The target was a cupin type-2 domain-containing protein from unclassified Candidatus Rokubacteria, possibly just one domain of it. The site was a patch of strands and adjoining loops, mixing hydrophobic, polar and charged side chains, and the binder was a nanobody.

Target sequence: MKWQVGQVLKSIEHRGGRVSLHFRHRDLEVMVVEVEGGSSLVDPSLWGRSSWHLVLQGQAAFHLGNTRWELLPEESVTVDSSTPYTIVNLSPERLRLLSIVRGGSPEVEGR

Starting nanobody: EVQLVESGGGVVQPGGSLRLSCVASRISFSIYVMAWYRQTPGNQRDWLATIPYTGRGYYADSVKGRFTVSRDNAKNTVYLQMNSLRPEDTALYYCRDLVTQYWGQGTLVTVSS

Folding the sequences together gives this model.
């Protein structure tokens, strides 16, 4: 099945960014994270979940406690921590990440 | 919590220059990545420039070549040097810590003859 640009299961707007859910199966979620130039994103729903983030466009910094990772296009990072973190756009263009997240599944009603 | 205080705003003629400062206080951390914004009445805040800890600034197209962002990490201070000012640069100017997402209170810049 082909998913067209802009087809998402759910979209959450944040100040300076957006998180779009593209695919969900059990505890696995695939998202696109977007952060505007000059901005950063904090999404507490990501904390405490195992995640992998690939830069599709722009340059990113992940700031997690005393740890900092800076990513260029096609670079990626794994986050496996309950520590709060911020995703910062280090570029003038819109930052776009492909994010794969596991754990912390929502409660499933009717199971 | 962090407190950001902008200063250096004022009234200047077209073609003039101003240097804005943003001092971070009440902090137990080093400034990592800071941004400058401006706002005119009835509009959203517009991003102008970002300076990461490396000191290499990034700019919105509207100010590229006229504005320069810099930092002094020993003073927890970032600067915005504004040159060749125009009446349309009249606005309230804010700094922001992109990690904590805190805003300063703003400093007013008025460009008029």
């Amino acid at each position: 099945m082909k998913w067209q640009v802009g087809q998402v299961l759910k979209s959450i707007e944040h100040r300076g960014g957006r998180v779009s859910l593209h695919f969900r199966h059990r505890d696995l979620e695939v998202m696109v994270v977007e952060v505007e130039g000059g901005s950063s994103l904090v999404d507490p729903s990501l904390w405490g979940r195992s995640s992998w983030h690939l830069v599709l466009q722009g340059q990113a910094a992940f700031h997690l406690g005393n740890t900092r990772w800076e990513l260029l296009p096609e670079e990626s990072v794994t986050v496996d921590s309950s520590t709060p973190y911020t995703i910062v756009n280090l570029s003038p263009e819109r930052l776009r990440l492909l994010s794969i997240v596991r754990g912390g599944s929502p409660e499933v009603e009717g199971r | 919590e962090v407190q950001l205080v902008e200063s250096g705003g004022g009234v200047v003629q077209p073609g003039g220059s101003l240097r804005l400062s943003c001092v971070a206080s009440r902090i137990s951390f080093s400034i990592y990545v800071m941004a400058w914004y401006r706002q005119t009445p009835g509009n959203q805040r517009d991003w102008l420039a970002t300076i990461p800890y490396t000191g290499r600034g990034y700019y919105a197209d509207s100010v590229k070549g006229r504005f320069t962002v810099s930092r002094d990490n020993a003073k927890n201070t970032v600067y915005l040097q504004m040159n060749s000012l125009r009446p349309e640069d009249t606005a309230l100017y804010y700094c922001r810590d992109l990690v904590t997402q805190y805003w300063g209170q703003g400093t007013l810049v008025t460009v008029s003859s």

Numbering runs sequentially along each chain, not by an antibody scheme. All structures were modelled, and the effects on binding were predicted from them, not measured.

The first mutant changed the nanobody's valine 33 to alanine, tyrosine 53 to isoleucine and valine 99 to isoleucine, and appeared to compromise predicted binding severely. In the parent, Val33 lay against the target's Val88 and Leu90, Tyr53 against its Arg68, and Val99 against its His63, with a backbone hydrogen bond to its Thr86. The mutant had no reliable placement, and no single change could be blamed.

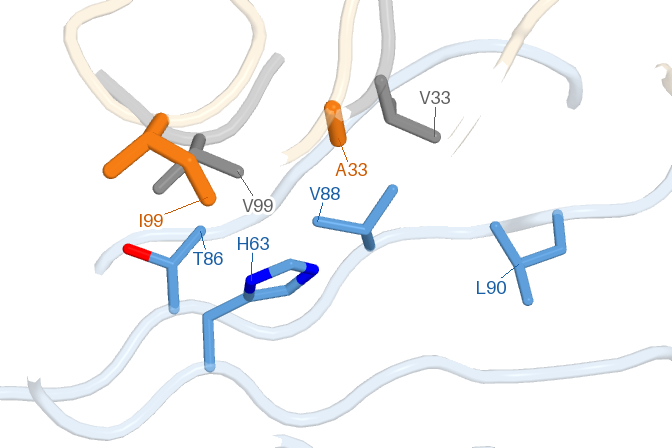
Valine 99 to isoleucine and valine 33 to alanine, with old side chains gray, new ones orange, and target His63, Thr86, Val88 and Leu90 blue. Each close-up shows one of several predicted models, with close polar atoms joined by dashes; the text goes by what most predictions agree on, which may be fewer bonds.

For tyrosine 59 to glutamate with leucine 98 to glutamine, weaker binding was computed. Tyr59 had only grazed target Pro92, but Leu98, in CDR3, had nestled against target Gly38, Ser39 and Val88 while its backbone hydrogen-bonded to Ser40. A polar amide may have suited that spot poorly, though the pose was too uncertain to tell.

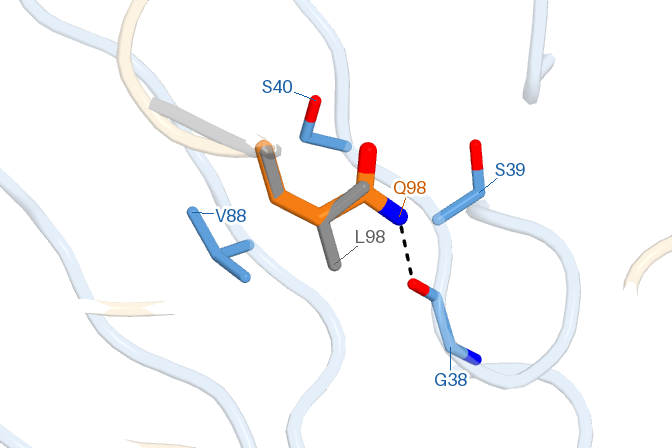
Leucine 98 to glutamine, beside target Gly38, Ser39, Ser40 and Val88.

I read phenylalanine in place of proline 52 as a large predicted loss. This CDR2 proline had just brushed target Leu90, and the mutant found no dependable pose. Perhaps the rigid aromatic ring did not fit.

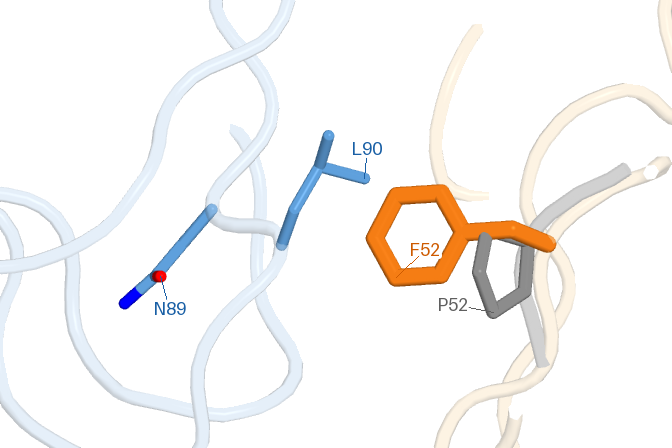
Proline 52 to phenylalanine, overlaid on the parent's pose near target Asn89 and Leu90.

In short, the prediction for valine 33 to serine with leucine 98 to tryptophan was much worse. Both original side chains had touched target Val88. Making one polar and the other bulky plausibly spoiled that hydrophobic packing, but the model could not place the mutant with confidence.

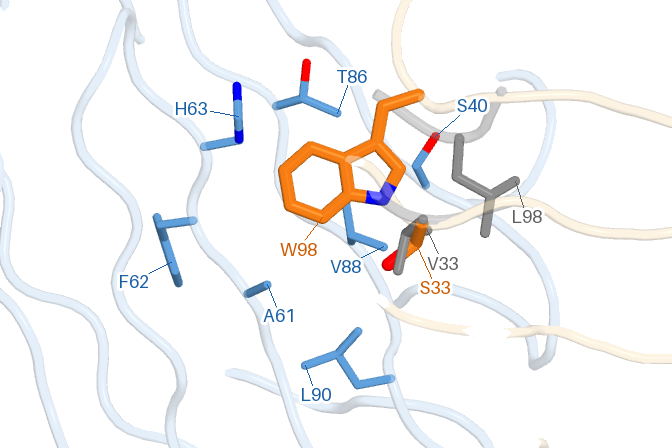
Leucine 98 to tryptophan and valine 33 to serine, overlaid on the parent's pose near target Ser40, Val88 and Leu90.

The mutant carrying tyrosine 32 to tryptophan and tyrosine 53 to glutamate was predicted to bind better, and became the parent. In CDR1, Tyr32 had rested on target Ala61, His63 and Arg68 and hydrogen-bonded to Glu70. Tryptophan lost that bond and lay across target His63, Asn66 and Arg68. Glu53 only skimmed Arg68, and Leu98 slipped off target Gly38. The broader ring or an acid near the arginine may have helped; the two were not separated.

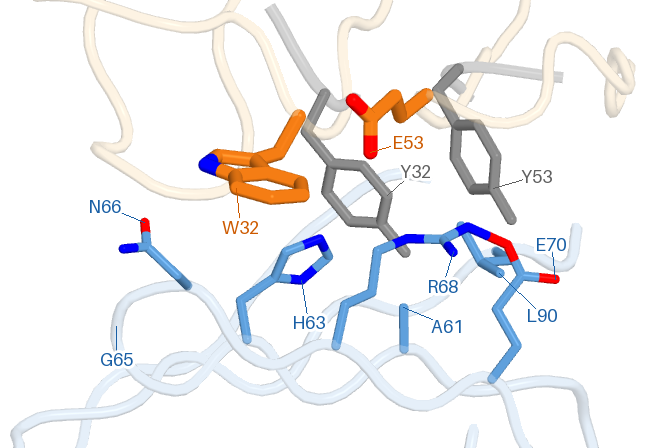
Tyrosine 32 to tryptophan and tyrosine 53 to glutamate, near target Ala61, His63, Asn66, Arg68 and Glu70.

Changing leucine 98 to glutamate appeared to weaken modelled binding drastically. No trustworthy pose remained, probably because a carboxylate is costly to bury where leucine had covered target Val88.

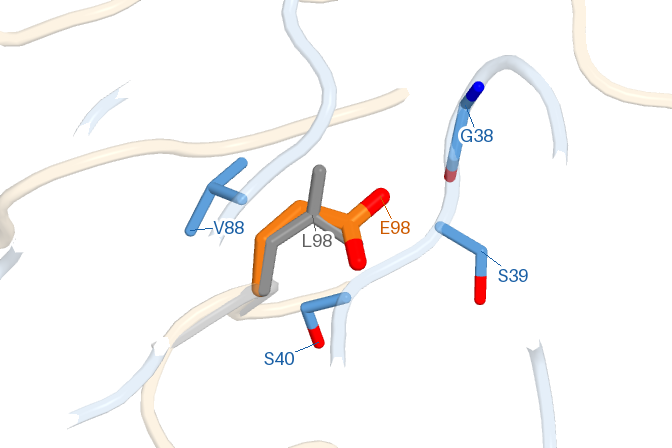
Leucine 98 to glutamate, overlaid on the parent's pose by target Gly38, Ser39, Ser40 and Val88.

Much weaker binding was computed for threonine 54 to tyrosine with leucine 98 to methionine. Thr54 had sat at the fringe of target Arg68 and Glu70. Methionine kept position 98 hydrophobic, yet the placement was uncertain, so either leucine's branched shape mattered or the new tyrosine interfered.

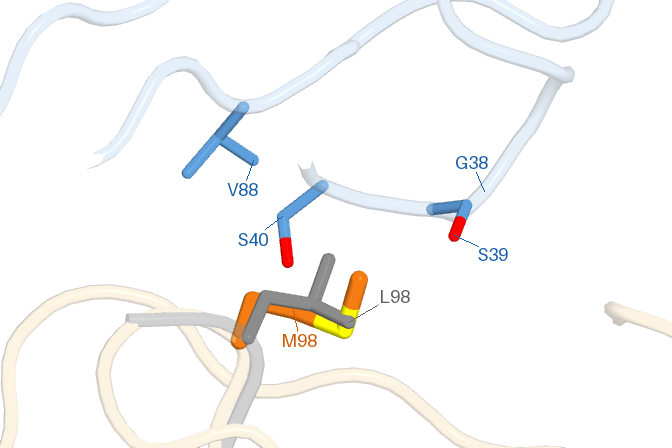
Leucine 98 to methionine, overlaid on the parent's pose by target Gly38, Ser39, Ser40 and Val88.

As I saw it, glutamate 53 to arginine, tyrosine 58 to histidine and leucine 98 to alanine amounted to a heavy predicted loss. They put a positive charge near target Arg68, shrank the ring on target Leu90 and trimmed the side chain covering target Val88. Without a credible pose, any could have been responsible.

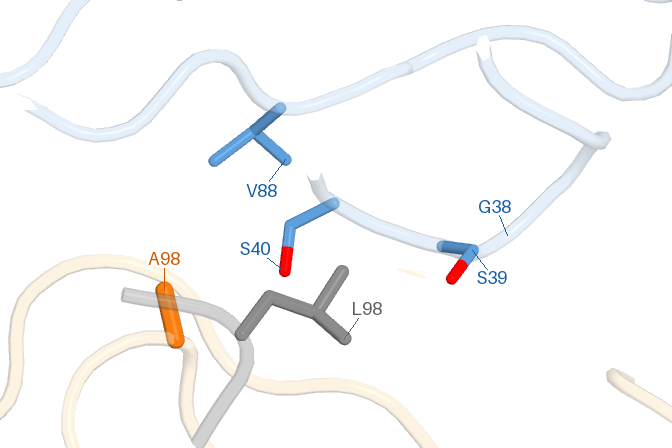
Leucine 98 to alanine, overlaid on the parent's pose by target Gly38, Ser39, Ser40 and Val88.

My verdict on tyrosine 58 to valine, going by the prediction, was much better, and this mutant became the parent. Tyrosine had leaned on target Leu90, whereas valine met target Ser91 and Pro92, and Leu98 regained its contact with target Gly38. I inferred that a compact hydrophobic group let CDR2 sit more comfortably against this loop.

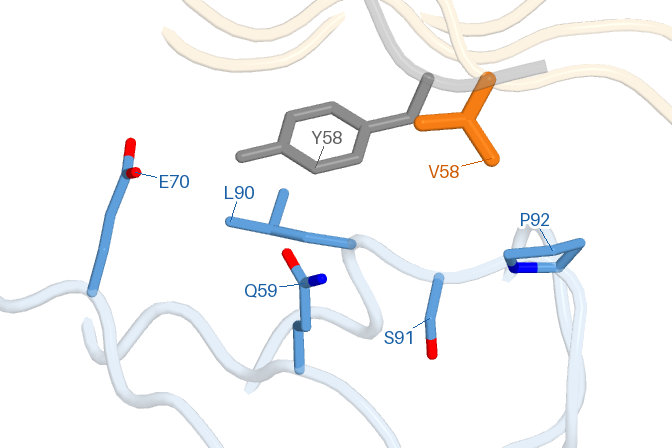
Tyrosine 58 to valine, beside target Leu90, Ser91 and Pro92.

The threonine 54 to asparagine mutant was expected to bind about as well as the parent, which was retained. Threonine had hardly reached target Glu70 and asparagine made no lasting contact, so little seemed at stake in this polar swap.

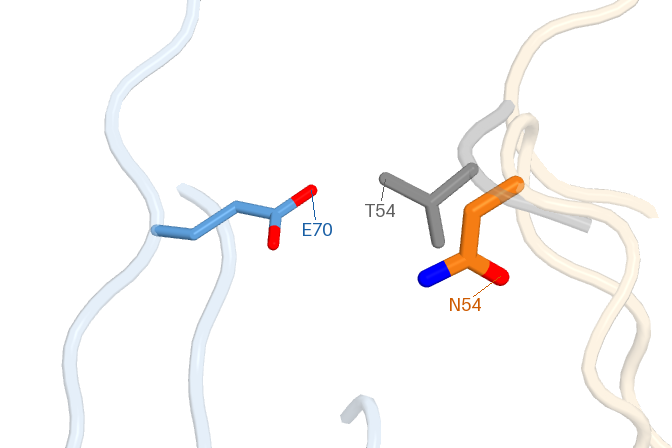
Threonine 54 to asparagine, near target Glu70.

Changing threonine 54 to leucine appeared to reduce predicted binding. It traded a glancing contact with target Glu70 for one with Arg68, which hardly explained the result. A greasy side chain may simply have been ill suited to this charged rim.

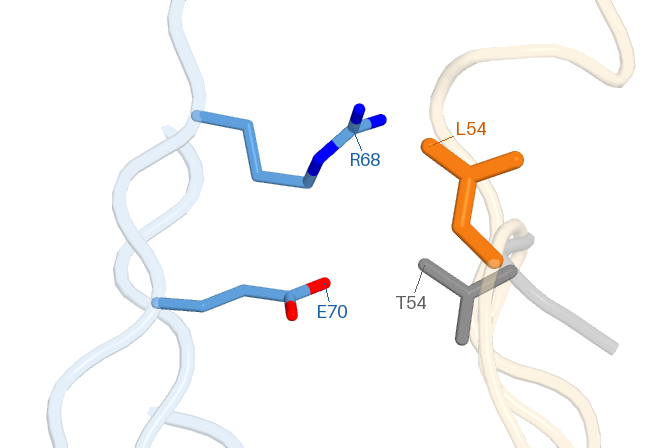
Threonine 54 to leucine, near target Arg68 and Glu70.

For threonine 50 to asparagine, proline 52 to serine and valine 58 to serine, the computed binding was far weaker. Asn50 and Ser58 hydrogen-bonded to the backbone of target Asn89 and Leu90, respectively. However, Val58's packing on target Ser91 and Pro92 was gone, as was Pro52's light touch on Leu90. The new bonds apparently did not repay the lost hydrophobic contact.

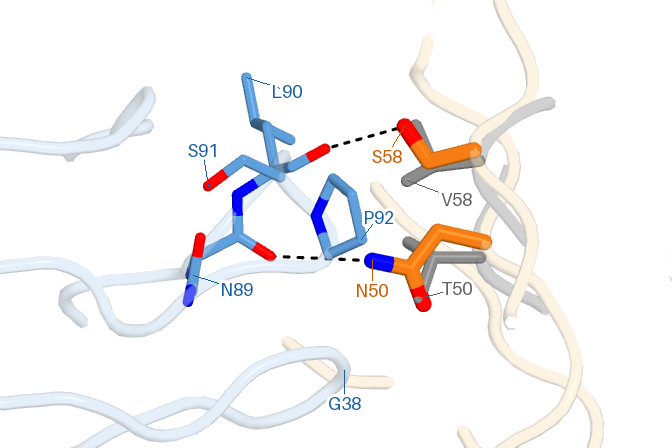
Valine 58 to serine and threonine 50 to asparagine, near target Gly38, Asn89, Leu90, Ser91 and Pro92.

I took isoleucine 31 to leucine, proline 52 to arginine and threonine 100 to asparagine as a major predicted loss. Leu31 newly reached target Asn66, while position 100 stayed clear of the target. Arg52 formed a salt bridge with target Glu70 and lay on Leu90, but came close to the like-charged Arg68. Meanwhile Trp32 lost target His63 and Arg68, and Val33 lost target Val88, suggesting that CDR1 had been displaced.

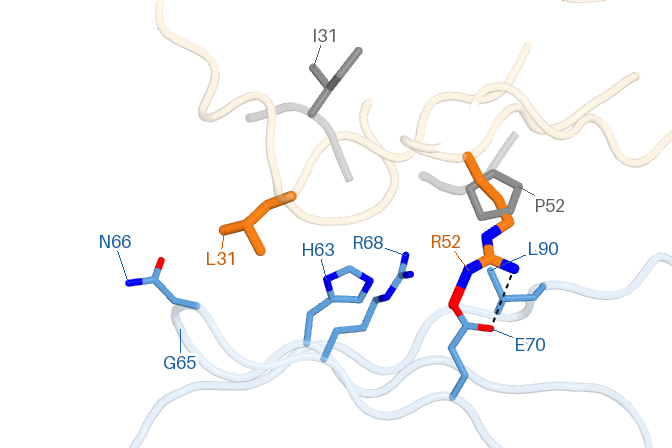
Proline 52 to arginine and isoleucine 31 to leucine, near target His63, Asn66, Arg68, Glu70 and Leu90.

Summed up, glutamine 101 to serine was far worse in the model. This CDR3 glutamine had hydrogen-bonded to both the backbone and side chain of target Ser40 and rested on Val42. Serine merely brushed Ser40, evidently too short to do the same job.

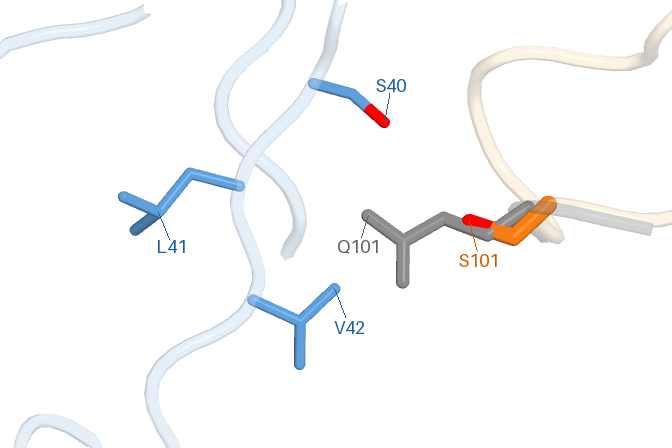
Glutamine 101 to serine, beside target Ser40, Leu41 and Val42.

The mutant combining phenylalanine 29 to tyrosine, tryptophan 32 to tyrosine and proline 52 to arginine was predicted to bind better, and became the parent. Position 29 made no steady contact either way. Tyr32 sat on target Ala61 and Arg68 and recovered its hydrogen bond to Glu70, though Val58 let go of target Ser91. Arg52 again paired with Glu70 and covered Leu90, now without crowding Arg68. Its fit therefore seemed to depend on its neighbours.

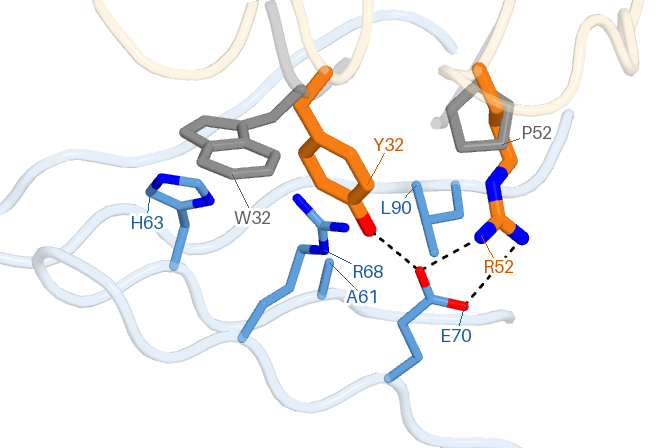
Tryptophan 32 to tyrosine and proline 52 to arginine, near target Ala61, His63, Arg68, Glu70 and Leu90.

Reverting arginine 52 to proline appeared to impair predicted binding. The salt bridge to target Glu70 vanished, contact with Leu90 dwindled, and Tyr32 lost its own bond to Glu70 as it shifted from target Ala61 to His63. Renewed packing by Glu53 and Val58 did not compensate. This isolated the arginine's contribution, which may have included steadying Tyr32.

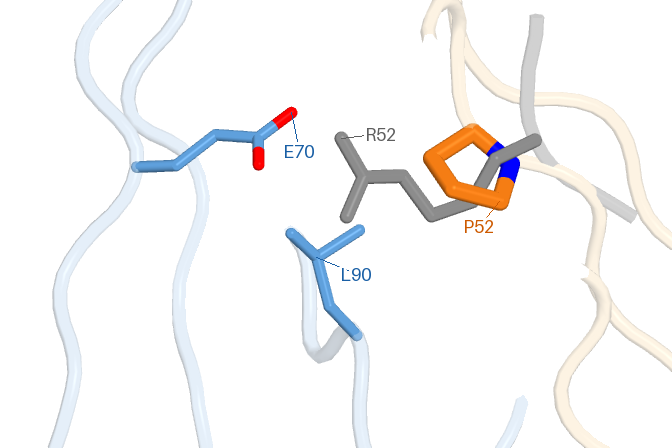
Arginine 52 to proline, beside target Glu70 and Leu90.

Far weaker binding was computed for tyrosine 32 to asparagine, valine 99 to tyrosine and glutamine 101 to tyrosine. These removed the ring on target Arg68 and put bulky aromatics where Val99 had met target His63 and Gln101 had held target Ser40. No convincing pose emerged to separate their effects.

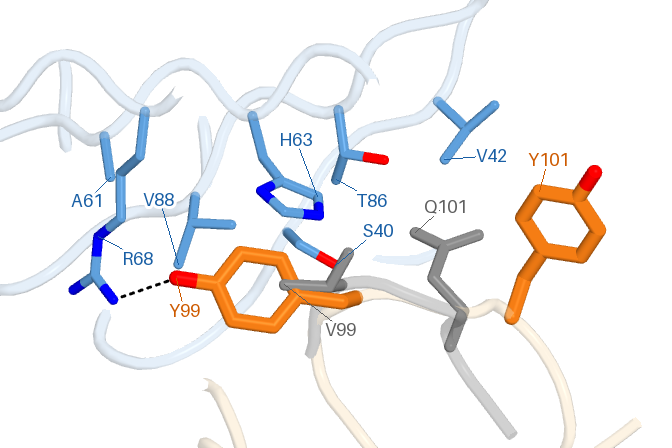
Valine 99 to tyrosine and glutamine 101 to tyrosine, near target Ser40, Val42, His63 and Thr86.

To my eye, arginine 52 to glutamate with leucine 98 to methionine was a large predicted loss. Glu52 still touched target Leu90 but faced Glu70 with a like charge. Met98 kept target Ser39, Val88 and the backbone bond to Ser40, while leaving Gly38. Replacing a salt bridge with repulsion seemed the likelier cause, though methionine may have contributed.

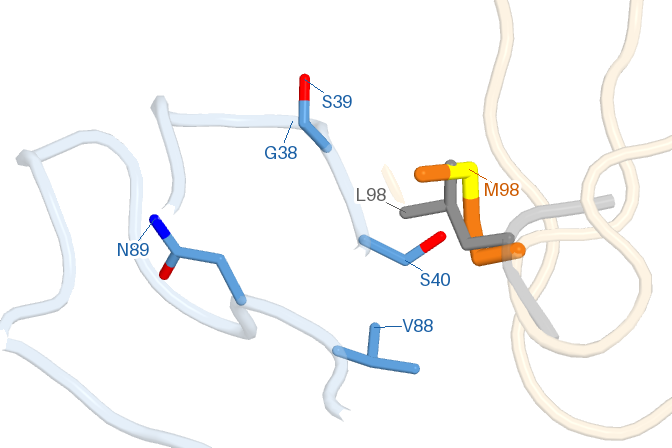
Leucine 98 to methionine, near target Gly38, Ser39, Ser40 and Val88.

The best design overall carried phenylalanine 29 to tyrosine, proline 52 to arginine, tyrosine 53 to glutamate and tyrosine 58 to valine. It had a confidently modelled interface and was predicted to bind far better than the start.

Final nanobody: EVQLVESGGGVVQPGGSLRLSCVASRISYSIYVMAWYRQTPGNQRDWLATIRETGRGVYADSVKGRFTVSRDNAKNTVYLQMNSLRPEDTALYYCRDLVTQYWGQGTLVTVSS

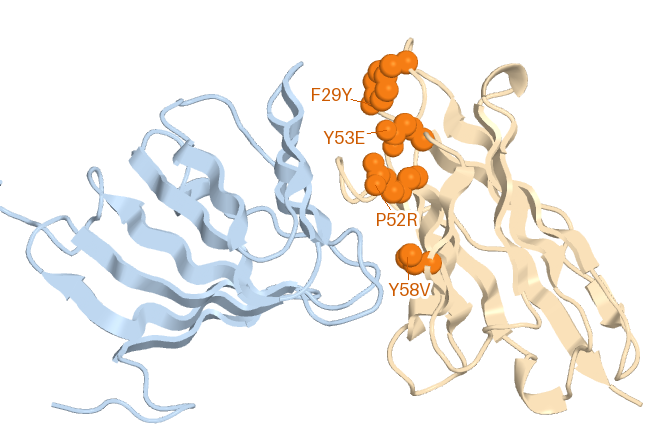
The final complex, with the target pale blue, the nanobody pale orange and side chains that differ from the start as orange spheres.

The predictions favored a nanobody that met target Glu70 with arginine at 52 and a tyrosine hydroxyl at 32, and covered target Val88, Leu90 and Pro92 with aliphatic side chains: Leu98, Val33 and Val58. Along the target's Ser40 loop they favored the long amide of Gln101 and the backbone bond from Leu98, with Val99 bonding to target Thr86. Framework Tyr37 and Trp47, never varied, held the target around Gly38. Two like-charge pairings remained, nanobody Glu53 with target Glu70 and nanobody Arg45 with target Arg15.

The models argued against a charge at nanobody position 98, a short side chain at 101, phenylalanine at 52 and leucine at 54. Less certainly, since these came with other changes, they disfavored any other replacement tried for Leu98, an acid at 52, and trading hydrophobic packing at 33 or 58 for small polar groups.